Fitting a helical minibinder to a tail fibers protein

The site on this target, a tail fibers protein, poses a problem of mixed chemistry. It is built largely from strands, flanked by loops and a short helical stretch, and its oily side chains lie among charges of both signs. A binder has to cover the nonpolar surface without leaving polar groups cut off from both water and a partner.

The target sequence is: MPTLIRKIYLDKNYLESKIEVFTAQKIFEDGETRYYLNPDLYLPGSNLNRDISQIDGTIIRWEIATQEDNCHNITL

The starting design, a helical minibinder of 78 residues, is: SERRRRQFERIVAESAARYRAAPSPRARYEVRRNALRALSDVAIPYLDEDPGNEDEIQELHREAQDQLPDVREEVAAQ

Computed backbone of the complex, before any changes:
């Protein structure tokens, strides 16, 4: 089933430059959850909500946008 | 849908007005950041209705960013 995720771009000063929104297929494979953006690219579930530094100093943060994957957090 | 597009366009117009009125690079950054987050929130139900809307949504985000120039370098210089 489709999952909606945000890709947030941050610079080395943690200033946000842009946000993109994608559909992804949530699949449980090889003992882990994976979010396929396309057939050649997936995001491991363990990388969600982490700040991931790129070689050029850009920081990527992936967030789940659908409420089904965060239903306990809706009541916050 | 047309309702979702109108929501998107309203957020951009209101944010552009706030951006032009903002008194500092930091304030302009915050207006832009808040606008882009609000637009991502509008995009979610639009994609949920039809994943084929993704290309249109990316185009709308690009157009919004053109109206809300990036001021991160000015903020970092302060």
């Amino acid at each position: 089933m489709p999952t909606l995720i945000r890709k947030i771009y941050l610079d080395k000063n943690y200033l946000e430059s842009k946000i993109e929104v994608f559909t992804a297929q949530k699949i449980f494979e090889d003992g882990e959850t994976r979010y396929y953006l396309n057939p050649d690219l997936y995001l491991p579930g363990s990388n969600l909500n982490r700040d991931i530094s790129q070689i050029d100093g850009t920081i990527i943060r992936w967030e789940i946008a659908t409420q089904e994957d965060n239903c306990h957090n809706i009541t916050l | 849908s047309e309702r979702r597009r109108r929501q998107f366009e309203r957020i951009v117009a209101e944010s552009a007005a706030r951006y032009r009125a903002a008194p500092s690079p930091r304030a302009r950054y915050e207006v832009r950041r808040n606008a882009l987050r609000a637009l991502s929130d509008v995009a979610i139900p639009y994609l949920d209705e039809d994943p084929g809307n993704e290309d249109e949504i990316q185009e709308l985000h690009r157009e919004a960013q053109d109206q809300l120039p990036d001021v991160r370098e000015e903020v970092a210089a302060q």

Each candidate makes one change to the baseline, meaning the best design so far. All structures and outcomes here are computed predictions, and none has been confirmed by experiment.

What does Y29R do? Tyr29, in the binder's second helix, rests against the target's Leu15 and forms a hydrogen bond with the backbone of its Glu16.

Result: Predicted affinity is lower, and the candidate has no reliable placement on the target. Arginine can donate hydrogen bonds, but its flexible, charged chain is probably a poor substitute for a flat ring lying against leucine.

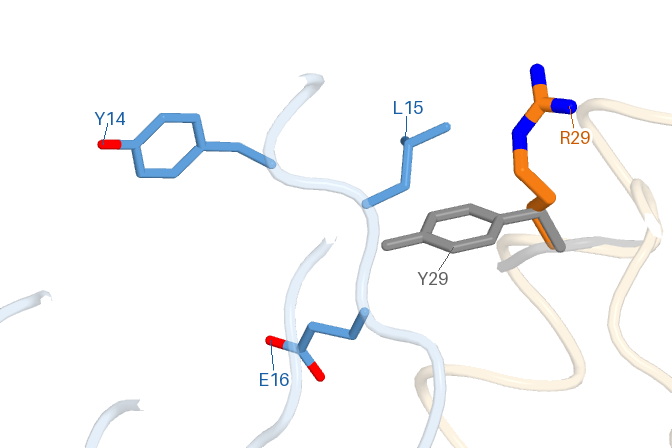
Y29R laid onto the earlier design's pose, with the old side chain in gray, the new one in orange, and target Tyr14, Leu15 and Glu16 in blue. In every panel, a dashed line is a polar contact in that particular model; some don't hold up in repeat predictions, and the text doesn't count them.

What happens when R33E reverses a charge one helical turn along? The binder's Arg33 lies against target Glu16 and makes a salt bridge with it.

Result: The change lowers predicted affinity and leaves the pose uncertain. The likely cause is that an attractive pair has become two neighboring negative charges.

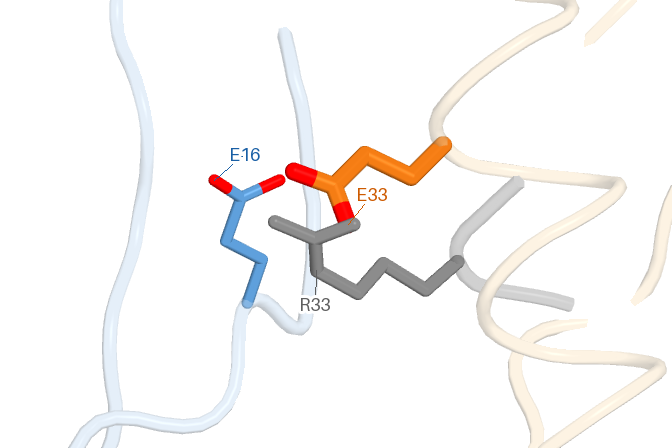
R33E beside target Glu16.

How does the smaller, polar side chain of L36S fare? Leu36, midway along the binder's second helix, only grazes target Ser17, Lys18 and Ile19.

Result: Predicted affinity is lower, with no dependable pose. Light as its contacts are, leucine may provide nonpolar cover for this strand or support its own helix, and serine is less suited to either job.

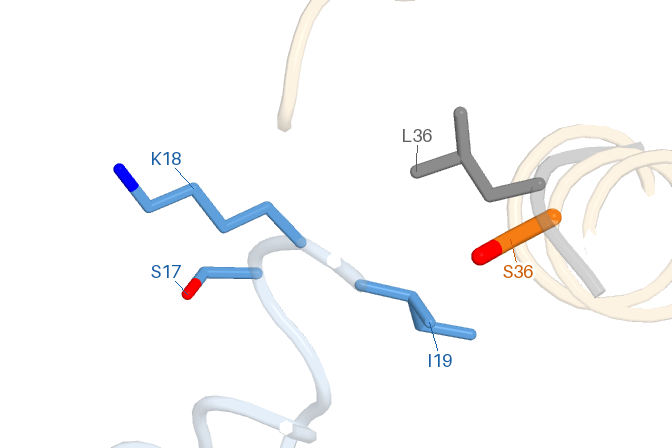
L36S laid onto the earlier design's pose, near target Ser17, Lys18 and Ile19.

What about P69D, in the binder's third helix? Pro69 has no consistent contact with the target.

Result: Predicted affinity is higher, and P69D joins the baseline. Asp69 itself just brushes target Ser17, but the binder shifts. Its Leu36 now packs against target Ile19, and its Arg37 gains a salt bridge to target Glu63 while exchanging one like-charged target neighbor, Arg61, for another, Arg6. Hydrogen bonds from binder Arg32 to the target's Ser17 backbone and from binder Ser40 to target Arg6 are lost. Proline constrains a helix, so the gain may come from letting the binder settle differently.

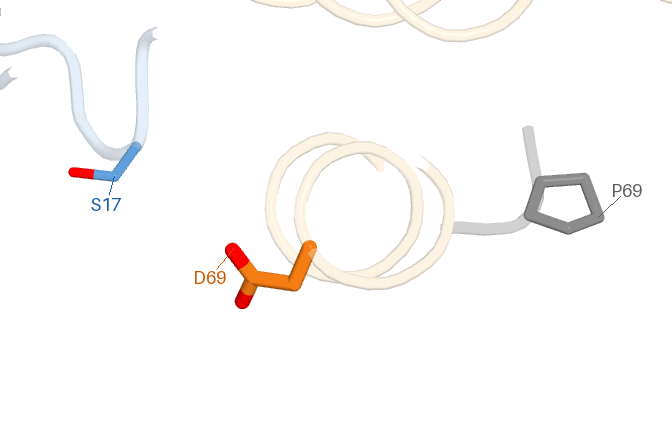
P69D near target Ser17, with the earlier binder laid onto the candidate's pose.

Does removing a methyl group with A43G matter? Ala43 sits in the binder's second helix and makes no lasting contact with the target.

Result: Predicted affinity is far lower, and no convincing complex emerges. Target contacts do not explain this. Glycine makes a backbone more flexible, so it may weaken the helix that carries most of the interface.

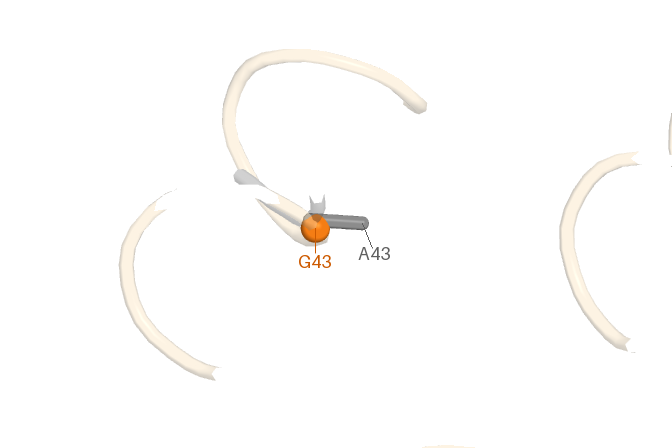
A43G laid onto the earlier design's pose, with no target residue close enough to draw.

What follows from I44Q, next door? In the current baseline, binder Ile44 makes only glancing contact with target Val21.

Result: This candidate has far lower predicted affinity and cannot be placed with confidence. The small contact hardly accounts for so large a loss, though a polar amide may be costly to bury in a spot that suits a branched hydrocarbon.

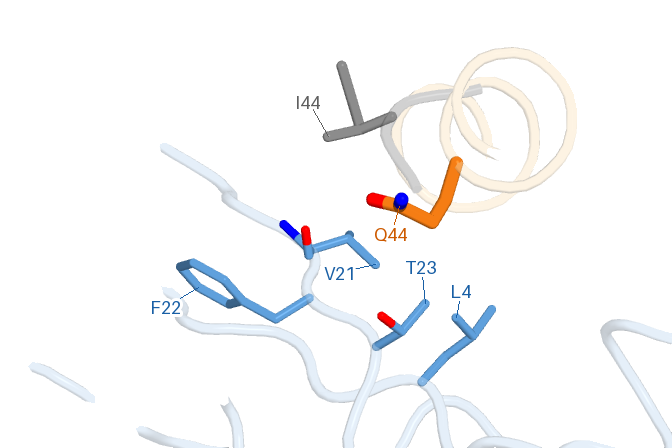
I44Q laid onto the earlier design's pose, with target Leu4, Val21, Phe22 and Thr23.

What if S40A takes a hydroxyl off the second helix? Binder Ser40 currently sits in light contact with target Ile19 and Val21.

Result: Predicted affinity is about the same, so serine stays. The pose differs, yet Ala40 skims the same target residues. The hydroxyl appears dispensable in this baseline, where it has no hydrogen bond to the target.

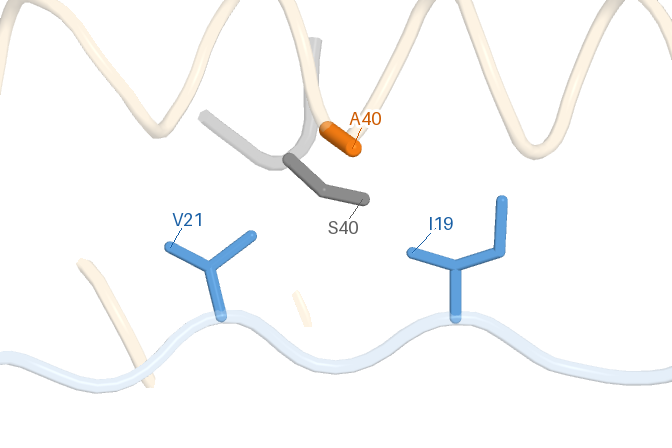
S40A beside target Ile19 and Val21.

How does Y29F compare with the baseline? It keeps the binder ring that lies on target Leu15 and removes the hydroxyl that bonds to the backbone of target Glu16.

Result: Predicted affinity comes out lower, and the pose is unresolved. Since only the hydroxyl is missing, its hydrogen bond probably matters. Together with Y29R, this suggests that the position needs a donor held where tyrosine's ring puts it.

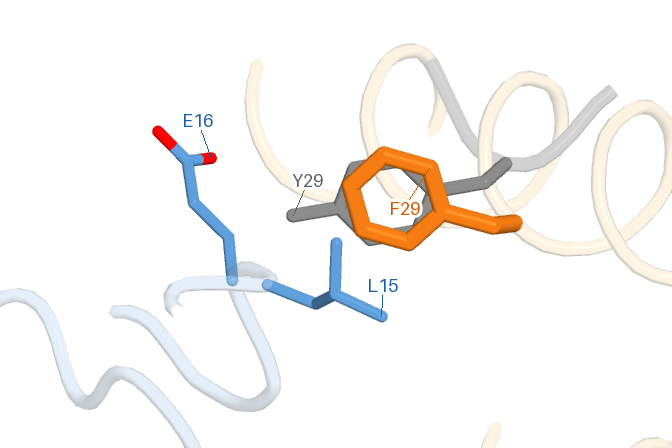
Y29F beside target Leu15 and Glu16.

What does R6N do in the first helix? This is the binder's own Arg6, distinct from the target's, and it has no regular partner across the interface.

Result: Predicted affinity is essentially unchanged, and the change is not kept. Asn6 finds no steady partner either, so the position seems to contribute little.

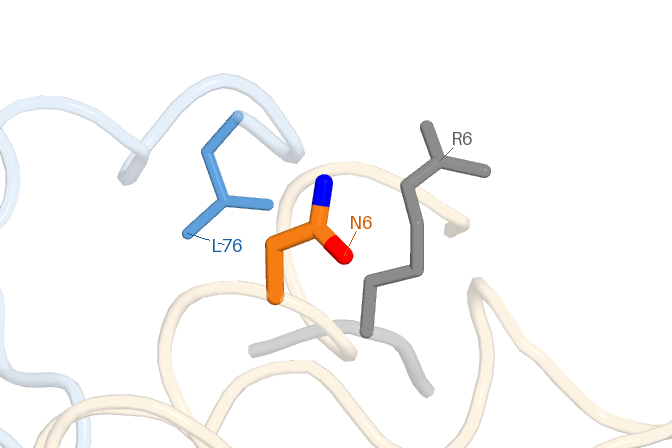
The binder's R6N change, with target Leu76.

And R10Q, a turn further along? Binder Arg10 lightly touches target His72 and Asn73.

Result: Predicted affinity holds about level, and the baseline stays. Gln10 does pack against target Ile74, a reminder that a new contact need not bring a net gain.

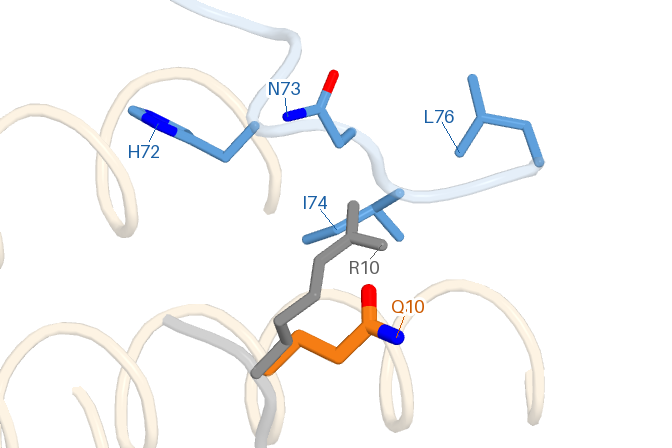
R10Q with target His72, Asn73, Ile74 and Leu76.

What of a shorter side chain there, with R10S? It replaces the same binder arginine at the fringe of target His72 and Asn73.

Result: There is no appreciable change in predicted affinity, and Arg10 remains. Ser10 has no persistent target contact. With arginine, glutamine and serine faring alike, this position looks peripheral.

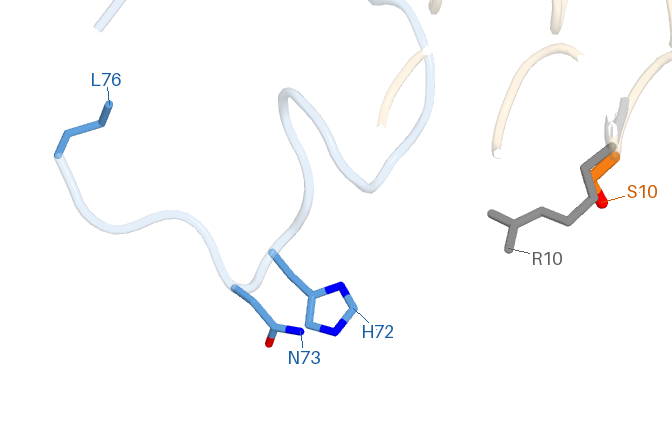
R10S with target His72, Asn73 and Leu76.

Does the extra carbon of V42I make a difference? Val42 belongs to the binder's second helix but does not steadily engage the target.

Result: Predicted affinity stays much as it was, and valine is retained. Ile42 also lacks a stable target contact, and the binder presumably has room for this conservative swap.

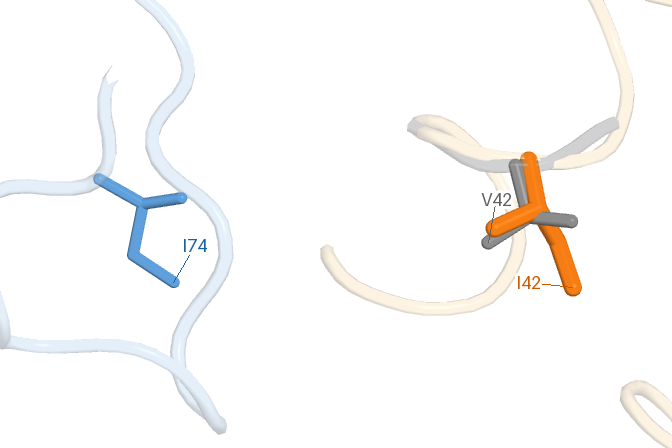
V42I with target Ile74.

What happens when L36K puts a charge at position 36? Since the shift that came with P69D, binder Leu36 has been nestled against target Ile19.

Result: Predicted affinity is lower, without a trustworthy pose. Lysine has length to spare, so its result alongside serine's suggests that nonpolar character is what counts opposite this isoleucine.

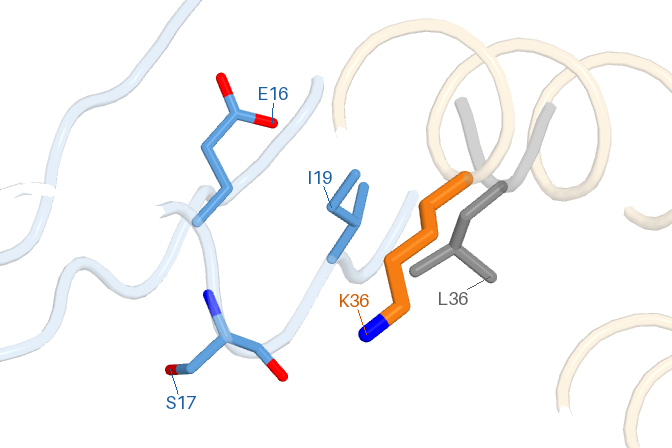
L36K laid onto the earlier design's pose, near target Glu16, Ser17 and Ile19.

How does Q7M, from amide to thioether, play out? Gln7, in the binder's first helix, has no sustained contact with the target.

Result: Predicted affinity is roughly equal to the baseline's, and the change is set aside. The modelled pose differs, but Met7 gains no steady contact, so its greasier side chain apparently has nothing to cover.

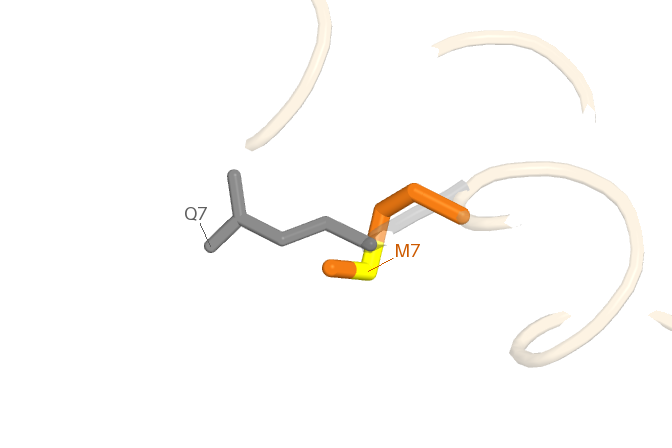
Q7M with the earlier binder laid onto the candidate's pose and no target residue close enough to draw.

What is the effect of R37N? Arg37, in the binder's second helix, forms salt bridges with target Glu16 and Glu63 and leans on target Ile19, while sitting near the positive charge of target Arg6.

Result: Predicted affinity is far lower, and the binder has no well-defined position. Short, neutral asparagine cannot make either salt bridge, a loss that probably outweighs any relief from repulsion.

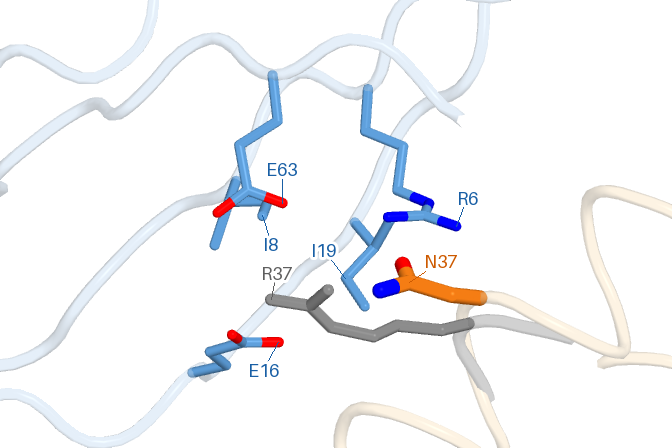
R37N laid onto the earlier design's pose, with target Arg6, Ile8, Glu16, Ile19 and Glu63.

What does P45L do further along that helix? Binder Pro45 is packed against target Leu4 and Val21.

Result: Predicted affinity is far higher, and P45L is carried forward with P69D. The pose shifts, and Leu45 lies against target Ile74. Binder Arg32 regains its hydrogen bond to the target's Ser17 backbone, binder Ser40 regains its bond to target Arg6, and binder Leu36 adds packing on Ser17. In the binder's third helix, Gln65 loses a bond to that serine's backbone, and Arg72 gives up its salt bridge to target Asp11 and its packing on target Leu15. Leucine may help both by meeting a nonpolar partner and by allowing a more regular helix, effects this candidate cannot separate.

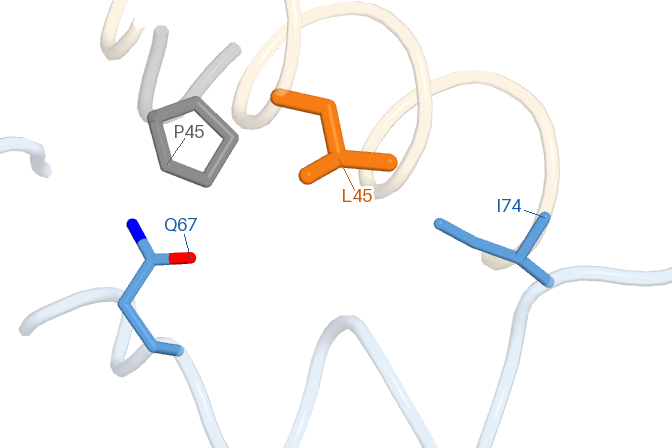
P45L near target Gln67 and Ile74, with the earlier binder laid onto the candidate's pose.

How does the third helix take the charge reversal E54R? Binder Glu54 sits against target Thr23 and hydrogen bonds to both its side chain and its backbone.

Result: Predicted affinity is lower. Arg54 keeps only a faint contact with Thr23, although binder Leu36 gains packing on target Glu16. A carboxylate can accept hydrogen bonds from a hydroxyl and a backbone NH, a role that arginine, a donor, probably cannot fill.

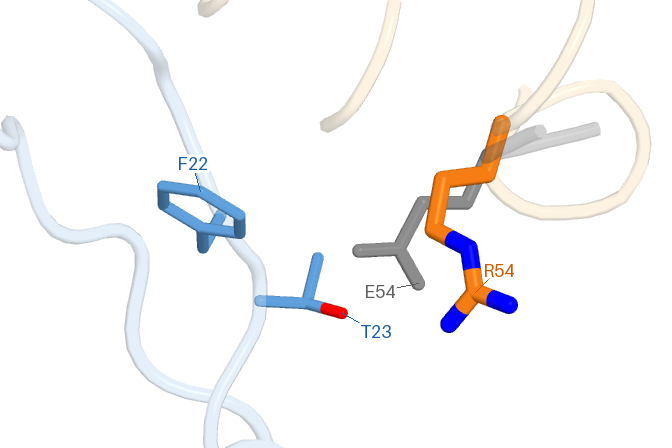
E54R beside target Phe22 and Thr23.

What about R33M, which keeps a long side chain but removes its charge? Binder Arg33 still lies along target Glu16 and forms a salt bridge with it.

Result: Predicted affinity is far lower. Met33 merely brushes target Ser17. Binder Tyr29 and Glu54 lose their hydrogen bonds to the target backbone, and binder Asp41 loses its packing on target Asn70, while binder Ile44 picks up target Leu4. Taken with R33E, this suggests that the positive charge helps hold the wider interface in register.

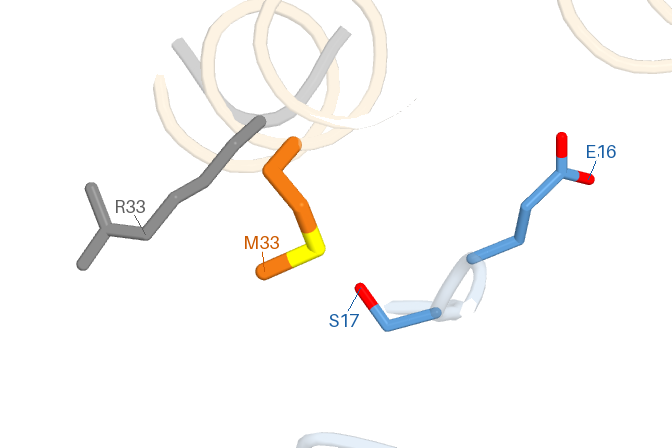
R33M beside target Glu16 and Ser17.

The best design overall carries P45L and P69D, with a confidently modelled interface and far higher predicted affinity than the start. Its sequence is: SERRRRQFERIVAESAARYRAAPSPRARYEVRRNALRALSDVAILYLDEDPGNEDEIQELHREAQDQLDDVREEVAAQ

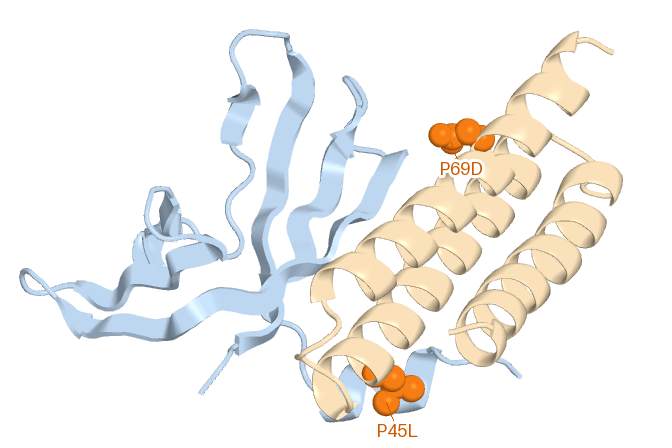
The whole final complex, with the target in pale blue, the binder in pale orange, and the side chains changed by P45L and P69D as orange spheres.

So what does this target want? The predictions favor a binder whose second helix carries most of the interface. At one end, they favor tyrosine at 29, covering target Leu15 and bonding to the backbone of target Glu16. They also favor arginines at 33 and 37, both paired with Glu16 and the latter with target Glu63 as well. Further along, the preference is for nonpolar side chains: leucine at 36 over target Ser17 to Ile19, isoleucine at 44 among target Arg6, Val21, Ala65 and Asn70, and leucine at 45 against target Ile74.

In the third helix, the predictions favor a hydrogen bond acceptor such as glutamate at 54, facing target Thr23. The final model also has binder Arg32, Gln58 and Gln65 bonding to the target's strand backbone, Asp41 pairing with target Arg6, and Leu47 covering target Leu4 and Val21, though no candidate tests those positions.

Binder positions 6, 7, 10, 40 and 42 tolerate the changes tried, all made before P45L, and the prolines at 45 and 69 are better replaced. For higher predicted affinity, avoid glycine at 43, polar side chains at 36 or 44, arginine at 54, and any loss of the tyrosine hydroxyl at 29 or the positive charges at 33 and 37.